Q: What is the target?

A: ApaG from Thermaceae, annotated as a Co2+/Mg2+ efflux protein; the sequence may cover just one domain.

Q: And the site?

A: A stretch of beta strands and neighbouring loops, approached by a nanobody. All structures and outcomes here are model predictions, untested by experiment.

Q: The target sequence is: MPIRNDIHVKVEVVYAQAHSRPGQHVFVYFITLENQGHETVQLLRREWFIQDGWGGVVHVEGEGVVGEKPILEPGQLYRYNSFCPLAHPPGLMWGFYTFQNMLGALFRVEIPAFALRLPDAHRTLN

The starting nanobody, our first reference, is: QVQLQESGGGLVQPGGSLRLSCAASGSISRLNMVGWYRQAPGKQREPVAISILDDLINYAEPVKGRFTISRDNAQNKVYLQMNSLKPEDTAVYYCWLQRGVFGSDSWGQGTQVTVSS

In silico complex, binder last:
């Protein structure tokens, strides 16, 4: 299955302090997908690799995103958010989306690695 | 697996209100994403309102300002308050739940909402 670069993936991450506790740190991630290509495509599947601060890696895969299989026309944006609980920050997330074009051809798009970090520890020194 | 059952649908006149309820057969924790989707005849299922962590709420544009999602995790219930209903809101409404990045989707069986004079 080929990898393509014409679906741009932007990730923003925030720490959800109000929903976190020792041993269960919650990170909300915001995804923007932009079809920078010339053909209409549909997102079919997601894959995630999640590494915690103790080195363990968990693999997750599923159909669609947030209950949808969005169709992106050329130039179209799609945004969604979700969350990842993590026992031992800092962590790392990366993965792939599987898309299909209108002719039924499948391809993958890389999700760039992003960090899951607790808020800056320099504040605790004050 | 959590089983979801919707209730509160029905026939209502344009401009009217309905409150949908979704009962879960198991515990709903604050770490679940919960939401409402709808499907009109001949159309694909579409999101209506999604609540992430109780305080991050996404509404579809056609329902902003008219619909409000809420949940009661202690009673394992999710609600959709629908005000100022329009004929284009006619659809089967589905309750949805997912446990963030690790979760598979859980779907209710749907409840019919019909907005007609």
């Amino acid at each position: 299955m080929p990898i393509r670069n014409d679906i741009h993936v932007k990730v923003e991450v925030v720490y959800a302090q109000a929903h976190s506790r020792p041993g269960q740190h919650v990170f909300v991630y915001f995804i923007t997908l932009e079809n920078q290509g010339h053909e209409t495509v549909q997102l079919l599947r997601r894959e995630w690799f999640i590494q915690d601060g103790w080195g363990g890696v968990v693999h997750v895969e599923g159909e669609g995103v947030v209950g949808e299989k969005p169709i992106l026309e050329p130039g179209q944006l799609y945004r969604y958010n979700s969350f990842c609980p993590l026992a031992h920050p800092p962590g790392l997330m990366w993965g792939f989306y599987t898309f299909q074009n209108m002719l039924g051809a499948l391809f993958r798009v890389e999700i760039p690695a992003f960090a899951l970090r607790l808020p800056d520890a320099h504040r605790t020194l004050n | 697996q959590v089983q979801l059952q919707e209730s509160g649908g029905g026939l209502v006149q344009p401009g009217g209100s309905l409150r949908l309820s979704c009962a879960a057969s198991g515990s709903i924790s604050r770490l679940n994403m919960v939401g409402w989707y709808r499907q009109a005849p001949g159309k694909q299922r579409e999101p209506v309102a999604i609540s992430i962590l109780d305080d991050l709420i996404n509404y579809a544009e056609p329902v902003k300002g008219r619909f409000t999602i809420s949940r009661d995790n202690a009673q394992n219930k999710v609600y959709l308050q629908m005000n100022s209903l329009k004929p284009e809101d006619t659809a089967v409404y589905y309750c949805w739940l997912q446990r963030g990045v690790f979760g598979s989707d859980s779907w209710g069986q749907g409840t019919q909402v019909t907005v007609s004079s």

Numbering runs sequentially along each chain, with no antibody scheme. Do isoleucine in place of the binder's Leu31 and leucine in place of its Ile52 make a better binder?

A: No, a far worse one, by prediction. Leu31 in CDR1 rests against target Gln24 and Phe83, and Ile52 in CDR2 against target Asn81. The variant cannot be placed reliably. Both substitutions only move a branch point, so shape may matter at one or both positions.

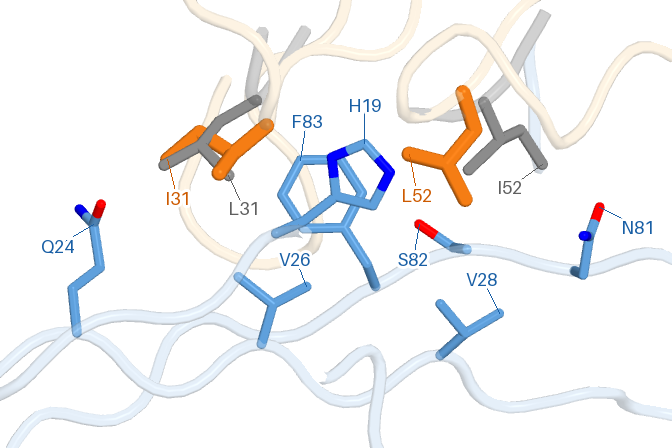
Ile31 and Leu52 near target Gln24, Asn81 and Phe83, with old side chains gray, new ones orange and target residues blue. Here and below, any dashes link polar atoms that lie close in one sampled model; the text follows the consensus of the predictions, so the two can differ.

Q: Verdict on glycine in place of Asp55, leucine in place of Phe102 and isoleucine in place of Asp105?

A: Predicted to be strongly detrimental, with no dependable binding geometry. Asp55 hydrogen-bonds to target His19, which a glycine has no side chain to do. In CDR3, Phe102 covers target Ile50, Val58, Val60 and Pro85, a hydrophobic patch that leucine may underfill. Asp105 only grazes target Gly67.

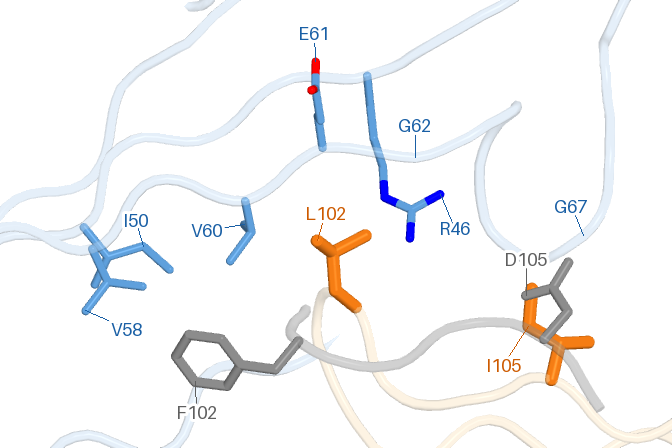
Leu102 and Ile105 with target Ile50, Val58, Val60 and Gly67.

Q: What is the net effect of alanine in place of Leu31 with leucine in place of Phe102?

A: A large predicted loss in binding, and an uncertain placement. Both substitutions shrink side chains that lie against the target, so lost hydrophobic contact is a plausible cause.

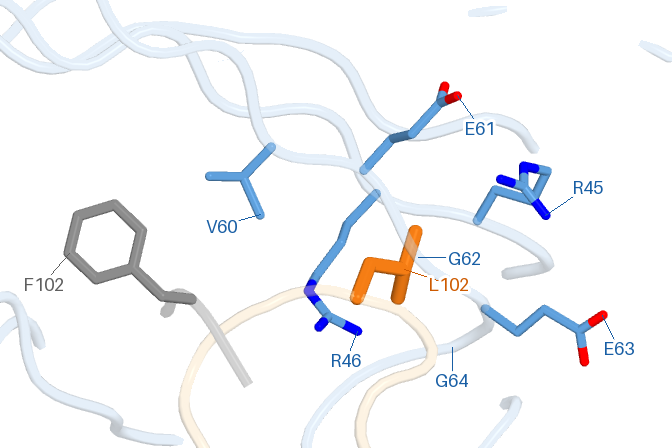
Leu102, overlaid on the reference pose, near target Arg46, Val60 and Glu61.

Q: Do phenylalanine in place of Arg30 and glutamate in place of Asp55 improve the binder?

A: No, it is predicted to be worse. Both original residues hydrogen-bond with target His19, Arg30 through the histidine's backbone. Phenylalanine removes a positive charge near target Arg21 but has no side-chain donor, while glutamate's extra length may misplace the acid. The new contacts are too uncertain to read.

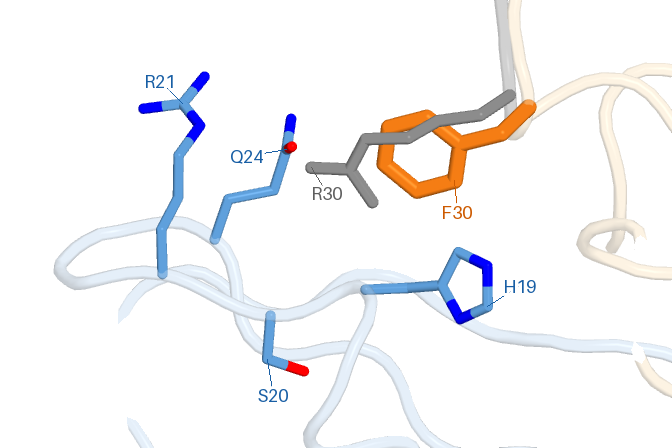
Phe30 beside target His19, Arg21 and Gln24.

Q: Verdict on leucine in place of Asn32 and isoleucine in place of Leu53?

A: Neutral in the model, so the reference stays. Position 32 just brushes target Phe83 either way. Leu53 touches target His19, Val26 and Phe83, whereas isoleucine keeps only His19, and binder Asp55 stops nestling against that histidine. These losses apparently cost little.

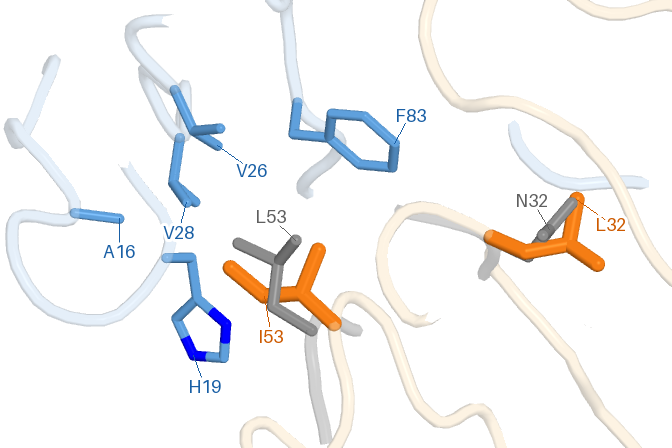
Ile53 and Leu32 with target His19, Val26 and Phe83.

Q: What is the net effect of aspartate in place of Gly100 and phenylalanine in place of Asp105?

A: A large loss is predicted, with no settled pose. Gly100 skims target Ser82 and Phe83, where a charged side chain might crowd the interface or strain CDR3. Phenylalanine adds bulk at a position that hardly meets the target.

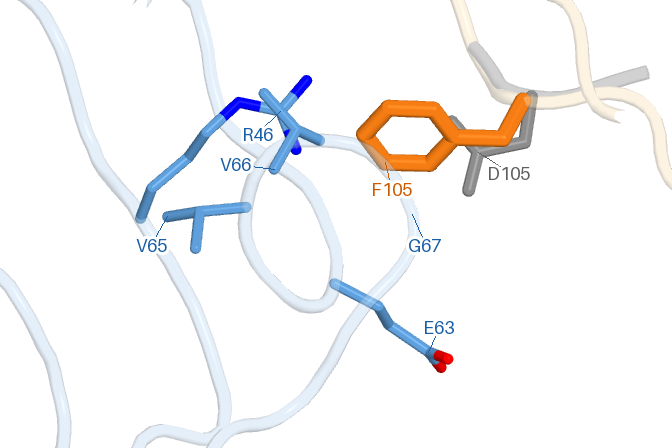
Phe105 near target Arg46, Val66 and Gly67.

Q: Do arginine in place of Asn32, valine in place of Leu53 and threonine in place of Val101 make a better binder?

A: No, a worse one in the prediction, with its position unresolved. Val101 sits among target Tyr29, Trp48, Ile50 and Cys84 and hydrogen-bonds, backbone to backbone, with target Phe83. Threonine has a similar shape but would bring a hydroxyl into that nonpolar pocket. The added charge at 32 or shorter side chain at 53 could also contribute.

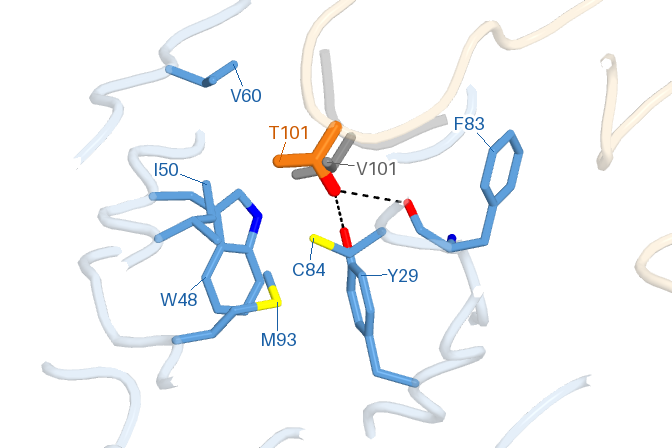
Thr101 with target Tyr29, Trp48, Ile50 and Cys84.

Q: Verdict on serine in place of Leu53, isoleucine in place of Phe102 and histidine in place of Asp105?

A: Strongly detrimental, the model predicts, and no reliable complex emerges. Serine offers little to target Val26 and Phe83, and isoleucine lacks the broad ring that spans the patch under Phe102. Histidine's share is unclear.

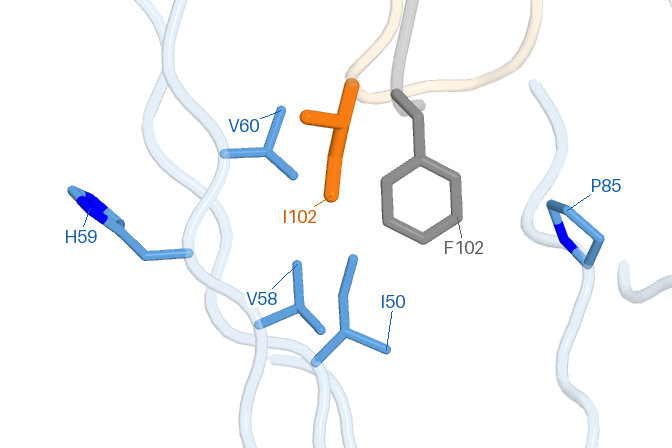
Ile102, overlaid on the reference pose, with target Ile50, Val58, Val60 and Pro85.

Q: What is the net effect of tyrosine in place of Leu53 and serine in place of Gly103?

A: A large computed loss, with the docking left in doubt. Tyrosine may be too bulky for leucine's space. Gly103 makes a backbone hydrogen bond to target Arg46, possibly in a conformation that serine adopts less easily.

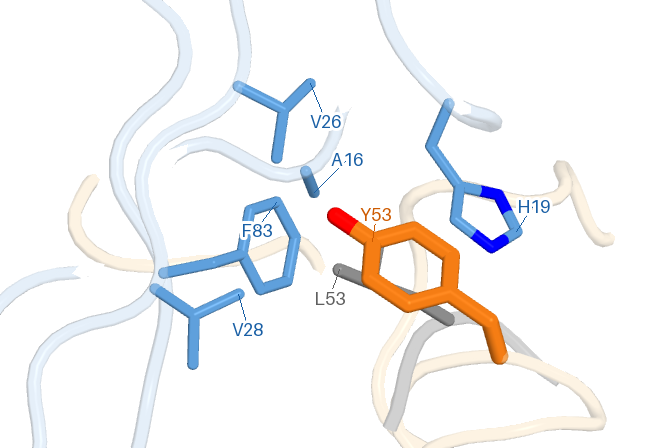
Tyr53 among target His19, Val26 and Phe83.

Q: Do glycine in place of Arg30, phenylalanine in place of Leu31 and alanine in place of Val101 help?

A: No, predicted binding is far worse, and the pose is unreliable. Glycine gives up the side chain lying on target His19, phenylalanine needs more room by target Gln24, and alanine probably underfills the valine's pocket.

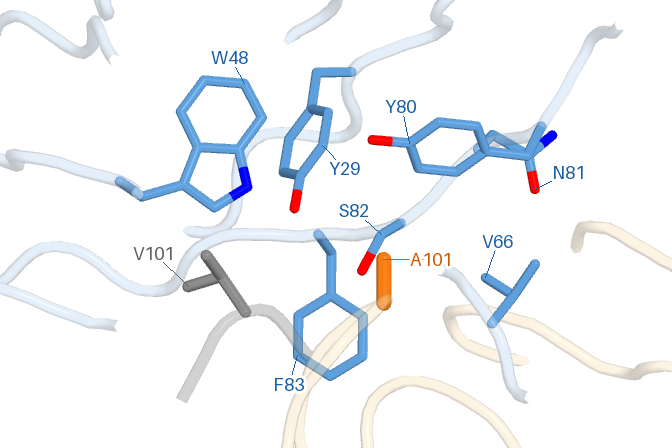
Ala101, overlaid on the reference pose, near target Tyr29, Trp48 and Phe83.

Q: Verdict on tryptophan in place of Arg30 and valine in place of Trp96?

A: Strongly beneficial by prediction, and this becomes the reference. Trp30 has a backbone hydrogen bond with target His19 and lies against both it and target Arg21, plausibly replacing charge repulsion with a favorable contact between ring and cation. Val96 gives up Trp96's contact with target Val66, and the pose shifts. Binder Tyr37 moves its hydrogen bonding from target Val66 to Asn81, binder Met33 gains target Val28, and binder Leu31 leaves target Phe83. Either substitution could drive the gain.

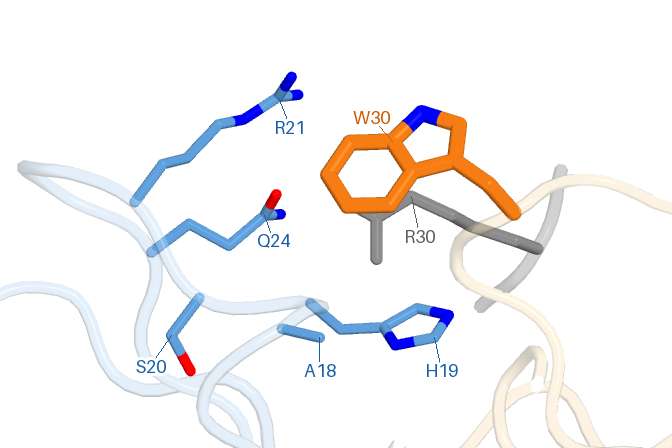
Trp30 with target His19, Arg21 and Gln24.

Q: What is the net effect of phenylalanine in place of Leu31 and lysine in place of Gly100 on that reference?

A: A large predicted loss, without a trustworthy pose. Leu31 now touches only target Gln24, and Gly100 still skirts target Ser82 and Phe83. Variants carrying either charge at 100 have now fared badly, suggesting limited room, though Phe31 also recurs in losing variants.

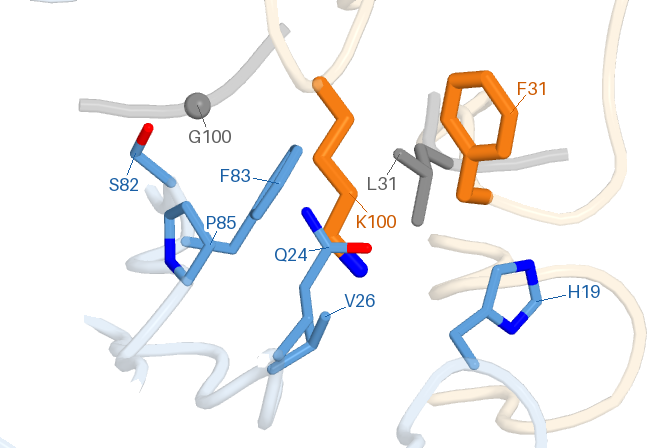
Lys100 and Phe31, overlaid on the reference pose, near target Gln24, Ser82 and Phe83.

Q: Do leucine in place of the binder's Ile50, phenylalanine in place of Leu56 and alanine in place of Val101 make a better binder?

A: No, a far worse one, as modelled. Ala101 keeps the backbone bond to target Phe83 but loses target Trp48, Ile50 and Cys84, so an underfilled pocket is a likely cause. Leu50 trades target Phe30 for Asn81, while Phe56 keeps leucine's partners, target Val14, Ala16 and Val28. Binder Phe102 gains target Val58, but Trp30 and Asp55 lose hydrogen bonds to target His19 and Ala18, respectively.

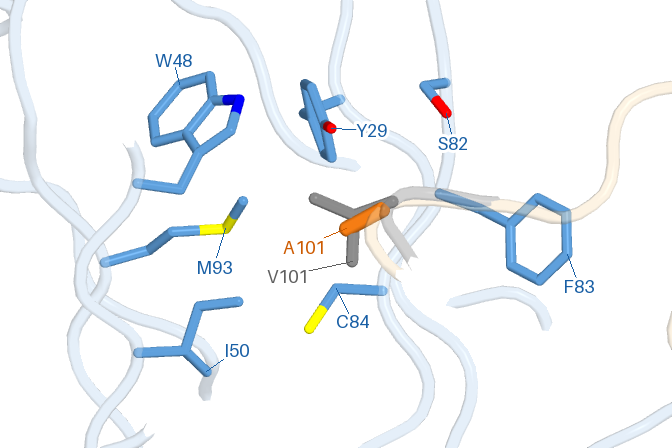
Ala101 with target Trp48, Ile50, Phe83 and Cys84.

Q: Verdict on asparagine in place of Leu31, tyrosine in place of Ile52 and phenylalanine in place of Leu56?

A: Predicted to be strongly beneficial, making it the new reference. Tyr52 lies on target Val26, whereas Ile52 touched target His19. Phe56 again covers target Val14, Ala16 and Val28. Larger rings may fill this nonpolar surface better, though no substitution is isolated. Asn31 only brushes target Gln24 and Phe83, so leucine's contact seems dispensable here. Phe102 again gains target Val58, and the same two hydrogen bonds disappear, which points to Ala101 or Leu50 for the previous loss.

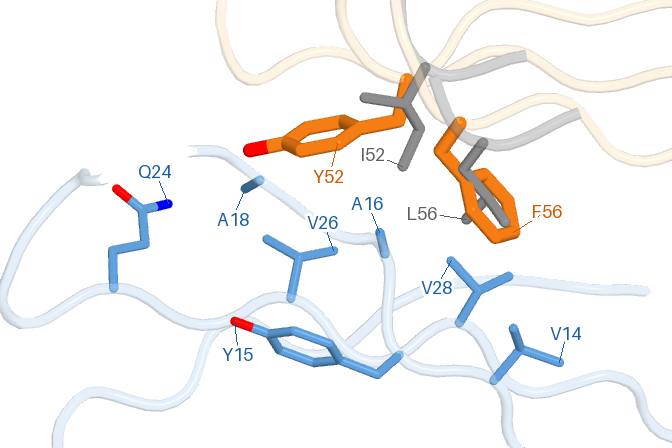
Tyr52 and Phe56 with target Val14, Ala16, Val26 and Val28.

Q: What is the net effect of aspartate in place of Gly100, proline in place of Phe102 and threonine in place of Asp105?

A: A large loss in the prediction, with no clear docking. Proline removes the aromatic ring and constrains CDR3, while aspartate puts charge near target Ser82 and Phe83. Asp105 scarcely reaches target Val66, so its contacts explain little.

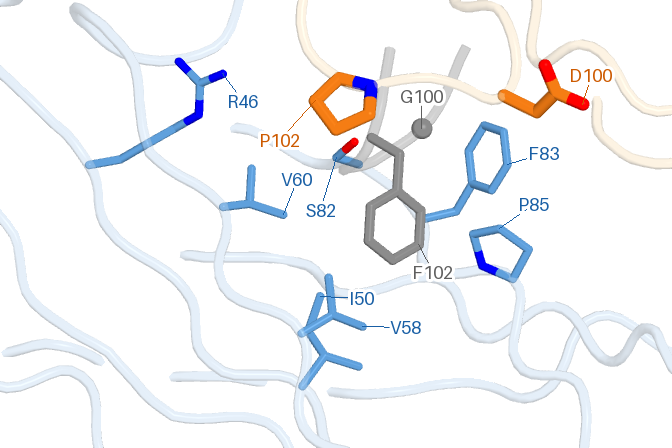
Pro102 and Asp100, overlaid on the reference pose, near target Ile50, Val60, Phe83 and Pro85.

Q: Do valine in place of Asn58 and tryptophan in place of Phe102 improve the binder?

A: No, it is predicted to be far worse and cannot be positioned with confidence. Asn58 rests on target Phe30. Tryptophan keeps position 102 aromatic but may overfill its patch, although the valine could also be responsible.

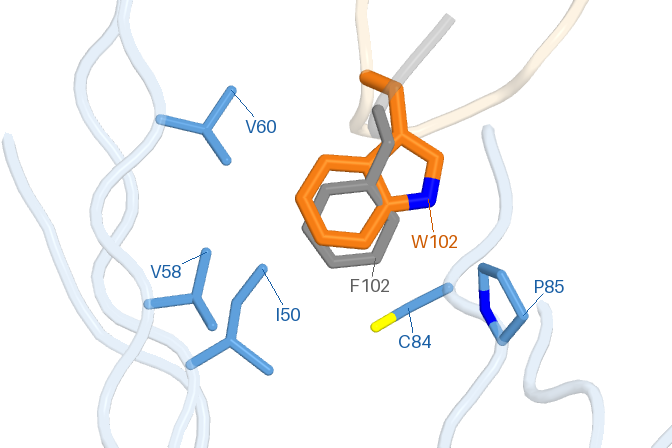
Trp102 with target Ile50, Val58, Val60 and Pro85.

Q: Which design is best overall?

A: The one carrying Trp30, Asn31, Tyr52, Phe56 and Val96, which has a confidently modelled interface and is predicted to bind far better than the start.

Its sequence is: QVQLQESGGGLVQPGGSLRLSCAASGSISWNNMVGWYRQAPGKQREPVAISYLDDFINYAEPVKGRFTISRDNAQNKVYLQMNSLKPEDTAVYYCVLQRGVFGSDSWGQGTQVTVSS

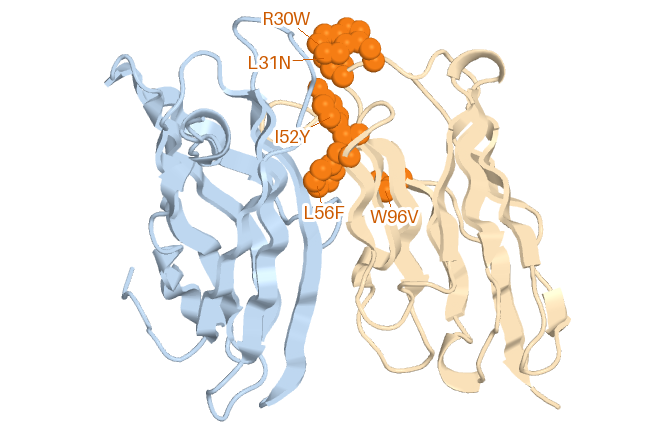
The final complex, with target pale blue, binder pale orange and side chains differing from the start as orange spheres.

Q: What does this target want from a binder?

A: The predictions favor Val101 in the pocket by target Trp48, its backbone paired with target Phe83, and Phe102 across target Ile50, Val58, Val60 and Pro85. They also favor aromatics in CDR1 and CDR2: Trp30 against target Arg21, Tyr52 on Val26, and Phe56 over Val14, Ala16 and Val28. A small Val96 accompanies the preferred pose. Polar contacts complete it, with binder Asp55 bonding to target His19, binder Tyr37 and Gln98 to target Asn81, and framework Arg45 forming a salt bridge with target Glu68.

The predictions argue against a smaller or polar residue at binder position 101, replacing Phe102 or Asp55, and adding side chains at Gly100 or Gly103. Every variant combines substitutions, so these preferences for individual positions remain inferences.